# Shaping a nanobody against cardiac myosin light chain-1

The starting design is a 122-residue nanobody that lays its framework against helices of the target, cardiac myosin light chain-1 from Callorhinchus milii, while CDR1 and CDR3 meet a neighbouring loop. All structures and binding effects here are computed, not measured.

Target sequence: MCDVLCVCVCEFKEAFALFDRTPSNEMKITVGQCGDVIRALGQNPTNAEVMKLLDKPTPEEMNMKMLDFETFLPMLQHISRSKDQG

Starting nanobody: QVQLVESGGGSVQPGGSLRLSCVVSGYSFTIKKSGWFRQVPGKGLEWVSGIKWDNGKPYYADSVKGRFTISQDNAKNTVYLQMNSLKPEDTAMYYCAANVIDDEYEYGELYWGKGTQVTVSS

Computed backbone of the complex, before any changes:
Amino acid sequence: MCDVLCVCVCEFKEAFALFDRTPSNEMKITVGQCGDVIRALGQNPTNAEVMKLLDKPTPEEMNMKMLDFETFLPMLQHISRSKDQG
Amino acid sequence: QVQLVESGGGSVQPGGSLRLSCVVSGYSFTIKKSGWFRQVPGKGLEWVSGIKWDNGKPYYADSVKGRFTISQDNAKNTVYLQMNSLKPEDTAMYYCAANVIDDEYEYGELYWGKGTQVTVSS
Repeated sequence: MCDVLCVCVCEFKEAFALFDRTPSNEMKITVGQCGDVIRALGQNPTNAEVMKLLDKPTPEEMNMKMLDFETFLPMLQHISRSKDQG
Repeated sequence: QVQLVESGGGSVQPGGSLRLSCVVSGYSFTIKKSGWFRQVPGKGLEWVSGIKWDNGKPYYADSVKGRFTISQDNAKNTVYLQMNSLKPEDTAMYYCAANVIDDEYEYGELYWGKGTQVTVSS
């Protein structure tokens, strides 16, 4: 059985790249996109869980602050482990 | 504003084939990347395949490598997913997604289609 930790990092990176709004393919998403990317990669966090994960970003940070894949991946892994309890 | 419309879903027996299409329409846009996701009811989305539109380079999830082929037709703004050697575990709603930008702006926007059902059963 494959989960987020074992097999799928390359697949997650290619899916993440689809959300990359940067014109030069910097492999970055906005903080505001984080929940959307987590859901596209198979998780179903609530908006509150996403906001807690992001340390409650301001509306300005949601639109302007960027996350790279290396920062995003541990966030996805954290949500995946939390789902195991539900 | 951009719209994505999938088609080509249906029911097939194991070992069969289907070809999905996703037409991107709108005013004055460039497709940067596109891809396919799928979802089984009660489960999360699963990324299936992607393609970069500048060079046509395809990418696949390991579960579909060798069986599925993504391609694009730039003149028609259409991305395709040829699905061969279908298995029951490929049964899902298939969604097209595309990162689309205005030619003069520095950022894109991700759009999703409504989905097309693929059912593989004996």

Numbering runs sequentially along each chain, and residues belong to the nanobody unless marked as the target's. Phe37, Leu45, Trp47 and Trp112 cover a largely nonpolar surface that includes target Ala15, Leu18 and Ala40. Lys32, Asn99 and Gly108 hydrogen-bond to the target loop, and Glu109 forms a salt bridge with target Arg21. Each design is made from the baseline, the best so far, and compared with it.

## Beside the target's helix and loop

Ser34 in CDR1 grazes target Leu18, and Tyr107 in CDR3 rests on target Arg21. Is S34R+Y107Q predicted to be a poorer binder than the baseline?

Result: Yes, a poorer one. Both new residues keep the old contacts, but Phe37 loses target Ala15. Glutamine may cover the arginine less well than a ring does, though either mutation could be responsible.

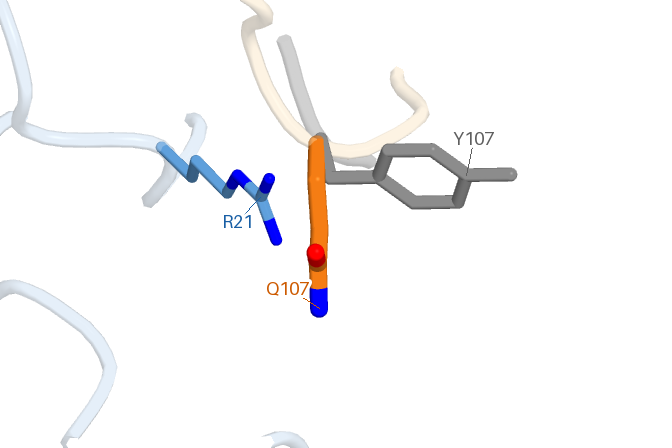
Y107Q beside target Arg21, with the old side chain gray, the new one orange and target residues blue. In every panel, a dashed line is a polar contact in that particular model; the discussion ignores those that don't recur across predictions.

Tyr59 in CDR2 lies against target Glu14. If S34K+Y59V were made, would you expect a stronger or weaker binder?

Result: Neither; it is predicted to be comparable. Val59 still meets target Glu14, and Lys34 only brushes target Leu18. Lys52 gains a salt bridge to target Glu14 while Glu109 loses its own, so the changes may cancel.

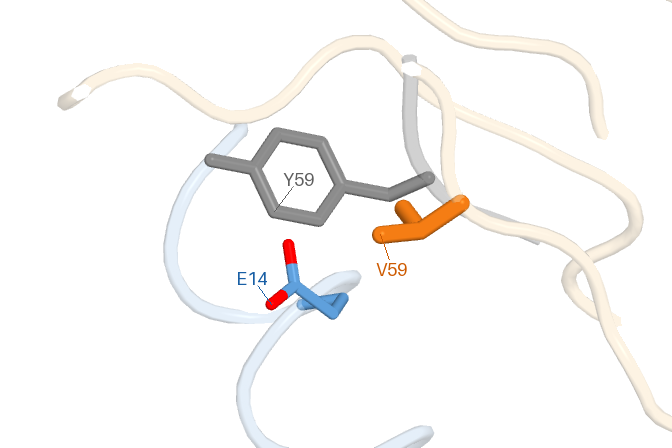
Y59V beside target Glu14.

## Along the target's backbone

Lys33 hydrogen-bonds to the backbone of target Ala17 and leans on target Leu18, while Glu106 touches target Pro23. Is K33W+E106I a stronger or weaker binder in the model?

Result: Far weaker, with no reliable placement on the target. Tryptophan may be unable to reproduce lysine's slender reach to the backbone, but its effect is not separated from that of Ile106.

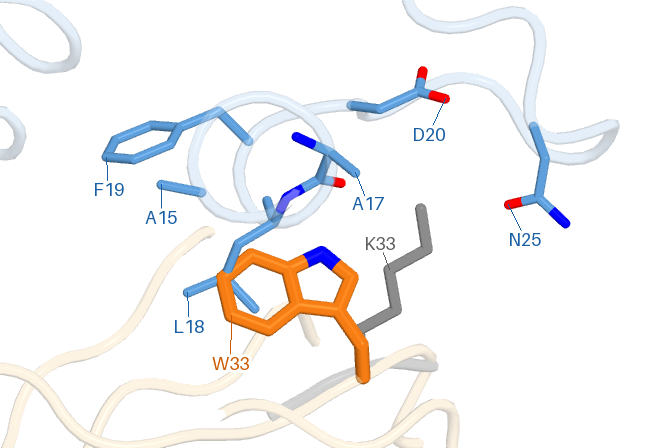
K33W laid onto the earlier design's pose, near target Ala17, Leu18 and Asp20.

Asn99 in CDR3 hydrogen-bonds to the backbone of target Leu18 and Asp20 and sits against that leucine. Would N99F be expected to outcompete the baseline?

Result: No, it would plausibly lose by a wide margin. The model finds no convincing complex. A phenyl ring cannot replace the amide's hydrogen bonds and probably crowds the site.

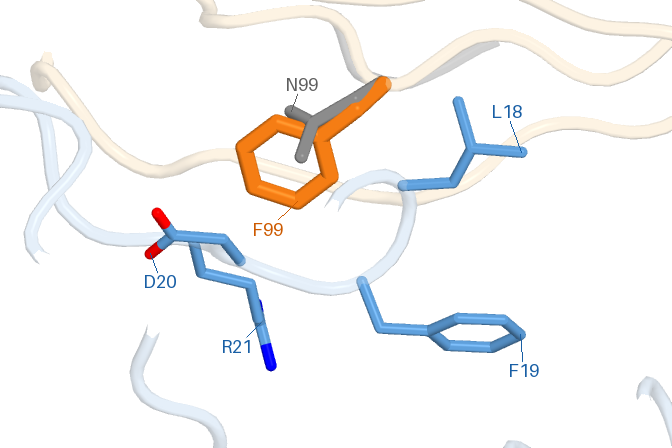
N99F near target Leu18, Phe19, Asp20 and Arg21.

Does N99W, replacing the same backbone-bonding asparagine, weaken or strengthen the predicted association?

Result: It weakens it greatly, again leaving the binding mode unresolved. Tryptophan has a hydrogen-bond donor, but its bulk likely keeps it from fitting where the small amide does.

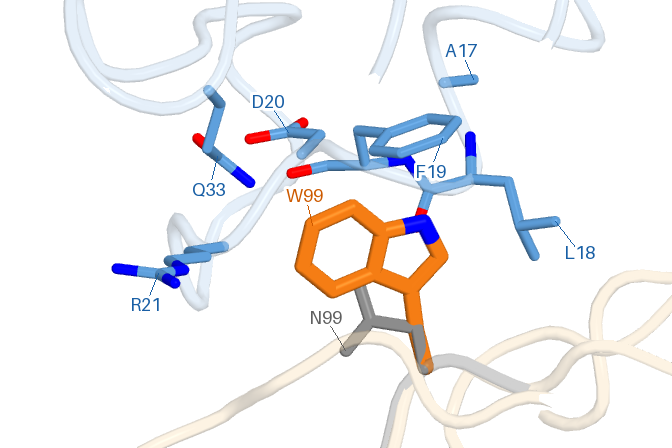
N99W laid onto the earlier design's pose, near target Leu18, Asp20 and Gln33.

Lys32 hydrogen-bonds to target Asn25 and the backbone of target Asp20 and Thr22, whereas Lys57 has no lasting contact. What does K32R+K57R do to the modelled interaction?

Result: It tightens it, and this design becomes the baseline. Arg32 keeps those bonds and adds one to the backbone of target Pro23, which Ile101 now touches too. Arginine's branched tip plausibly suits a loop rich in carbonyls. Arg57 makes no steady contact, though it may contribute indirectly.

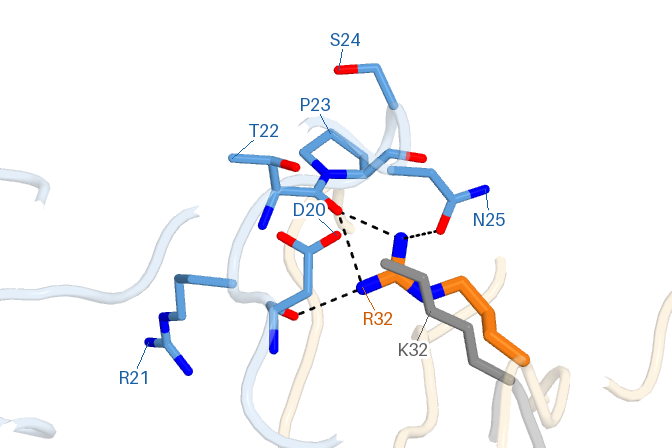
K32R beside target Asp20, Thr22, Pro23 and Asn25.

## On the helix face

Tyr59 still rests on target Glu14. Is Y59W predicted to be a poorer binder than the baseline?

Result: Yes, poorer. Trp59 touches the same glutamate, so the contacts offer no clear explanation. A larger ring may simply be awkward beside this charged side chain.

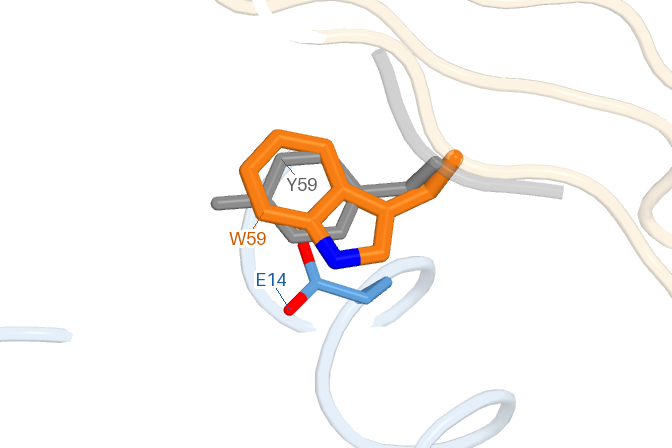
Y59W beside target Glu14.

Leu110 in CDR3 nestles against target Leu18 and Phe19. If L110I were made, would you expect a stronger or weaker binder?

Result: Stronger, by prediction, and it becomes the baseline. Ile110 has the same partners. Its branch nearer the backbone may improve the fit or steady CDR3, but the contacts alone do not show why.

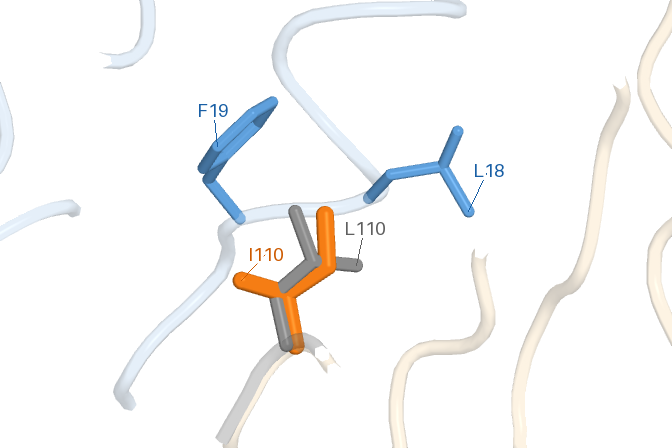
L110I against target Leu18 and Phe19.

## CDR1 and its surroundings

Arg32 bonds to target Asn25 and the loop backbone, and Tyr59 lies on target Glu14. Is R32I+Y59F a stronger or weaker binder in the model?

Result: Weaker. Phe59 keeps its contact, but Ile32 no longer engages the target. Although Lys33 picks up target Asn25, the lost backbone bonds are a likely cost; the missing tyrosine hydroxyl could also matter.

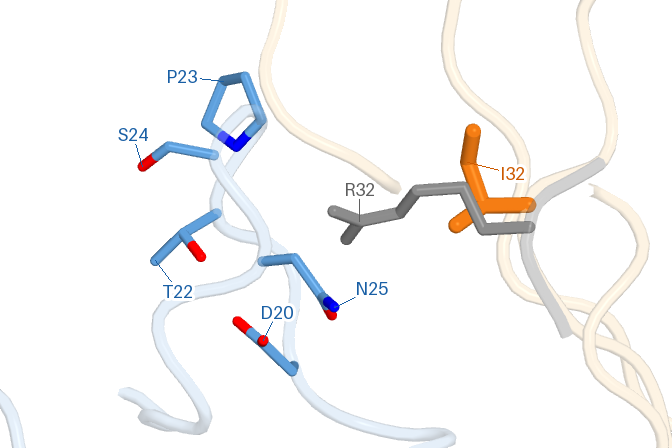
R32I near target Asp20, Thr22 and Asn25.

Next to loop-binding Arg32, Lys33 sits against target Ala17 in this baseline. Would R32Y+K33D be expected to outcompete it?

Result: No, it would plausibly lose badly, and no trustworthy complex emerges. Together the mutations remove two positive charges and put a negative one near target Asp20 and backbone carbonyls, probably an unfavorable exchange.

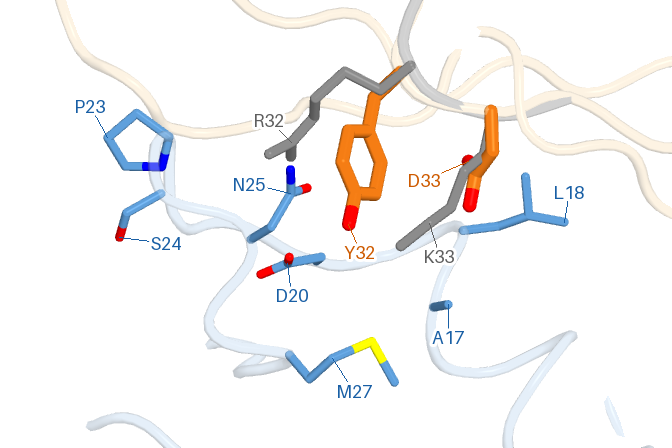
R32Y+K33D laid onto the earlier design's pose, near target Ala17, Asp20 and Asn25.

Ser34 only skims target Leu18. Does S34A weaken or strengthen the predicted association?

Result: It does neither, and the baseline stays. Ala34 is just as marginal a contact, suggesting that the hydroxyl matters little. Arg32 gains a salt bridge to target Asp20 without a clear benefit.

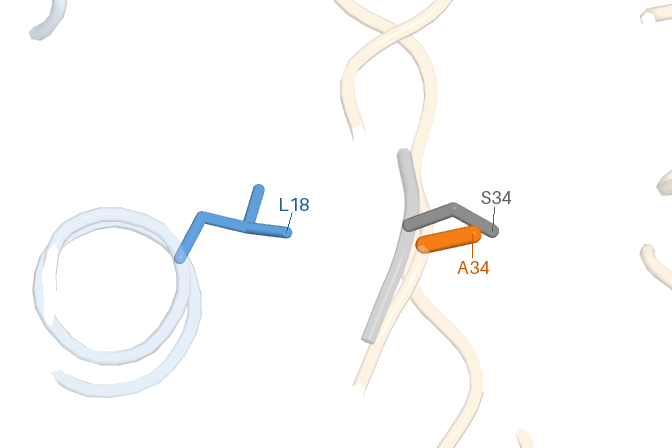
S34A beside target Leu18.

Arg32 reaches target Asn25 and the backbone of target Asp20 and Thr22. What does R32T do to the modelled interaction?

Result: It loosens it. Thr32 makes no lasting contact, and Glu109 loses its salt bridge. This single mutation isolates arginine's value: threonine is polar but apparently too short to reach the loop.

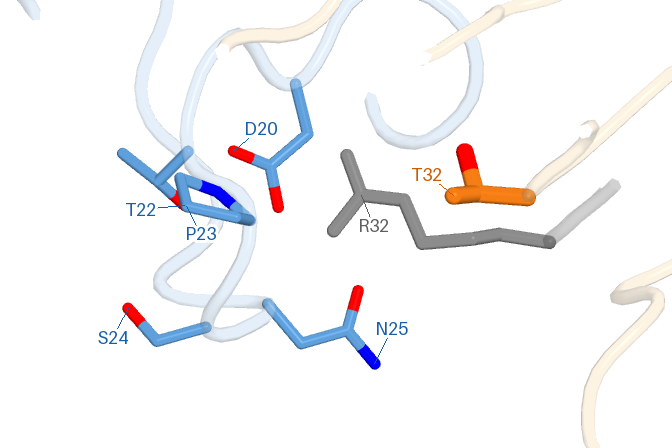
R32T near target Asp20, Thr22 and Asn25.

Gly108 in CDR3 hydrogen-bonds to target Arg21 through its backbone, while Ser34 grazes target Leu18. Is S34G+G108L predicted to be a poorer binder than the baseline?

Result: Yes, poorer. Leu108 spreads over target Arg21, Thr22 and Pro23, but the backbone-to-backbone bond disappears, as do Arg32's bonds to the loop backbone. The added bulk may displace the loop, or Gly34 may make CDR1 too flexible.

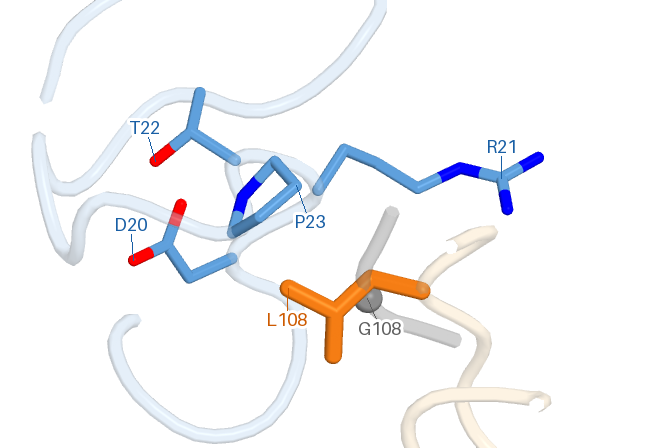
G108L beside target Arg21, Thr22 and Pro23.

Arg32 bonds to the target loop, and Tyr107 covers target Arg21. If R32Q+Y107L were made, would you expect a stronger or weaker binder?

Result: Weaker, by prediction. Gln32 merely brushes target Pro23, and Leu107 hardly meets target Arg21. Both substitutes seem to lack the needed reach, and their effects cannot be separated.

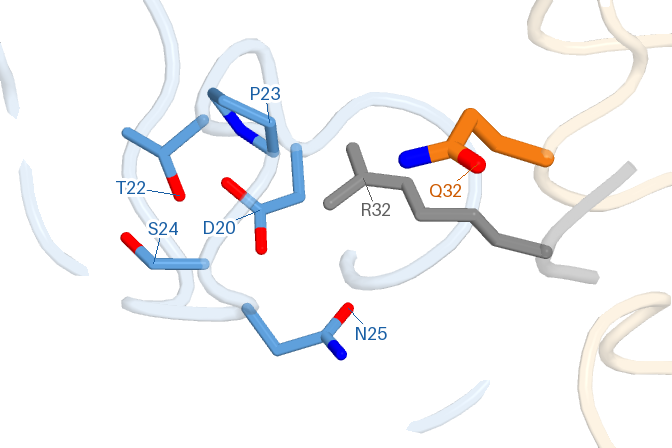
R32Q near target Asp20, Thr22, Pro23 and Asn25.

## CDR2 and CDR3

Tyr59 leans on target Glu14, while Tyr105 in CDR3 has no steady partner. Is Y59S+Y105P a stronger or weaker binder in the model?

Result: Stronger, and it becomes the baseline. Ser59 keeps the contact and adds a hydrogen bond to target Glu14. Pro105 stays clear of the target but may stiffen CDR3, so either could be responsible. Arg32 now bonds to the backbone of target Arg21, and Phe37 shifts from target Ala15 to Phe19.

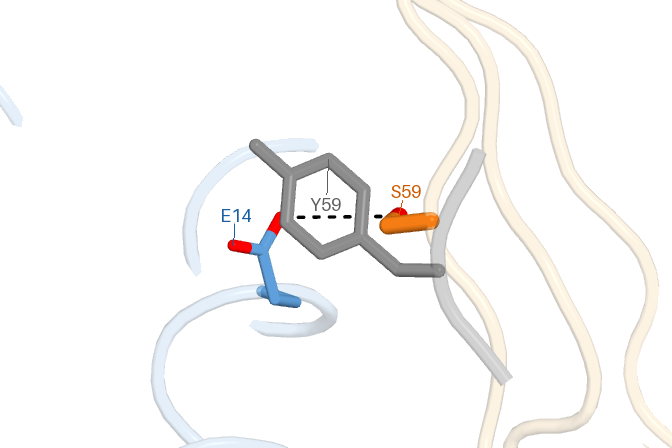
Y59S beside target Glu14.

Arg32 now holds target Arg21, Thr22 and Asn25, and Ile110 rests on target Phe19. Would R32P+I110Y be expected to outcompete the baseline?

Result: No, it would plausibly lose heavily; the model cannot place it with confidence. Proline offers no hydrogen-bond donor, and tyrosine may overfill the space beside target Phe19. Either could be disruptive.

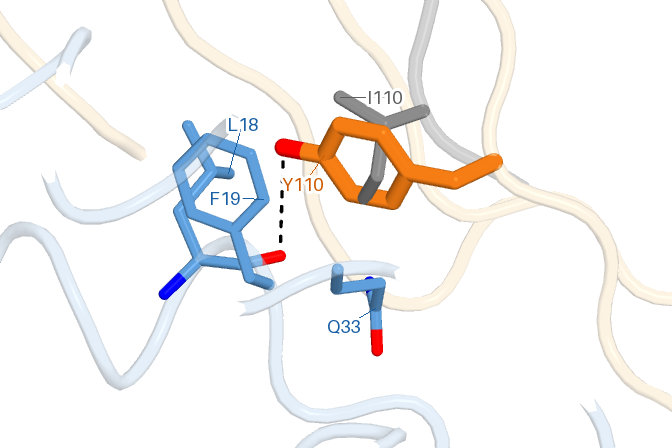
I110Y near target Leu18, Phe19 and Gln33.

Glu106 has only a glancing contact with target Pro23 in this baseline. Does E106D weaken or strengthen the predicted association?

Result: It does neither, so the baseline stays. Asp106 lightly brushes target Arg21 and Pro23. Shortening an acidic side chain at the rim probably changes little.

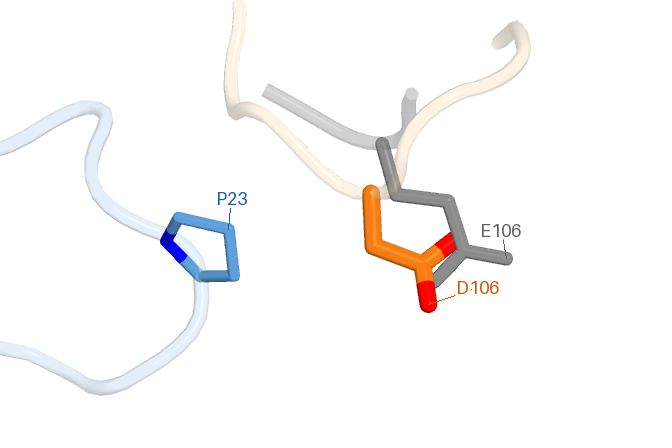
E106D beside target Pro23.

Ala98 grazes target Leu18, and Asn99 bonds to the backbone of target Leu18 and Asp20. What does A98P+N99L do to the modelled interaction?

Result: It loosens it. Pro98 loses touch with the target, Leu99 trades the hydrogen bonds for contact with target Arg21, and Gly108 loses its backbone-to-backbone bond. As with the aromatic substitutes, the missing amide is a likely cause, though proline may also distort CDR3.

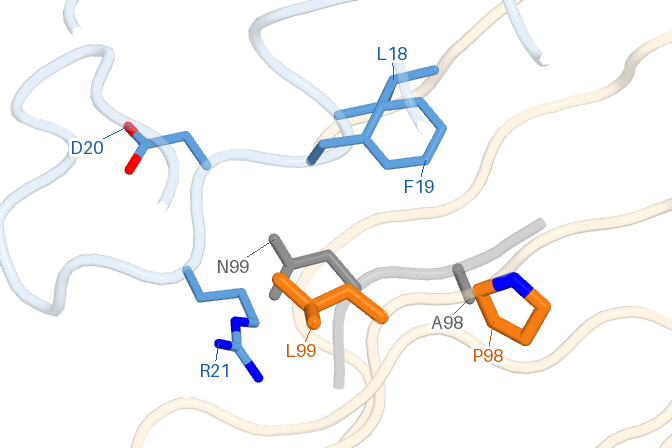
A98P+N99L near target Leu18, Asp20 and Arg21.

## What the target asks of a binder

The best design carries K32R+K57R+Y59S+Y105P+L110I. It is predicted to bind far better than the starting design, with a confidently modelled interface.

Final nanobody: QVQLVESGGGSVQPGGSLRLSCVVSGYSFTIRKSGWFRQVPGKGLEWVSGIKWDNGRPSYADSVKGRFTISQDNAKNTVYLQMNSLKPEDTAMYYCAANVIDDEPEYGEIYWGKGTQVTVSS

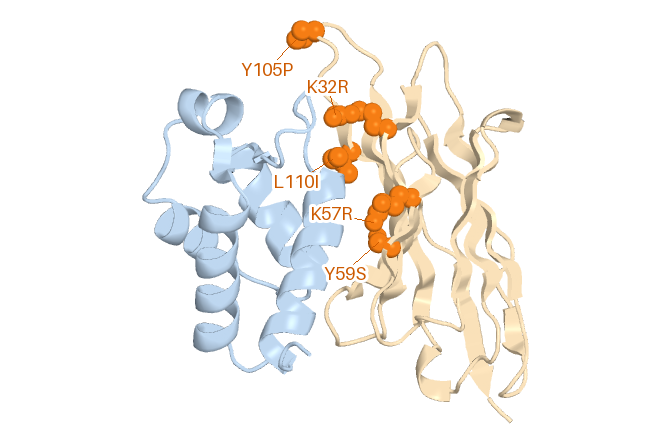
The final complex, with the target pale blue, the nanobody pale orange and side chains that differ from the start as orange spheres.

At the target loop, the predictions favor hydrogen bonds to the backbone: a long, positive arginine at 32, a compact asparagine at 99 and, less certainly, glycine at 108. Lys33 pairs with target Asp20 and Glu109 with target Arg21, and Tyr107 lies over target Thr22 and Pro23.

On the helices, they favor a snug nonpolar surface, with isoleucine at 110 joining Phe37 and Trp112 around target Phe19. Leu45 and Trp47 complete that surface, although these framework residues are never varied. Facing target Glu14, a small hydrogen-bonding serine at 59 looks suitable, with the caveat that it arrives together with Pro105. Positions 34 and 106 tolerate conservative changes without gain.

The predictions argue against shorter, uncharged side chains at 32, aromatic rings at 99 and tryptophan at 59. On the evidence of paired mutations only, they also discourage tryptophan or aspartate at 33, leucine at 99 or 108, glutamine or leucine at 107, and tyrosine at 110. Above all, they favor keeping the hydrogen bonds to the target loop over adding hydrophobic bulk there.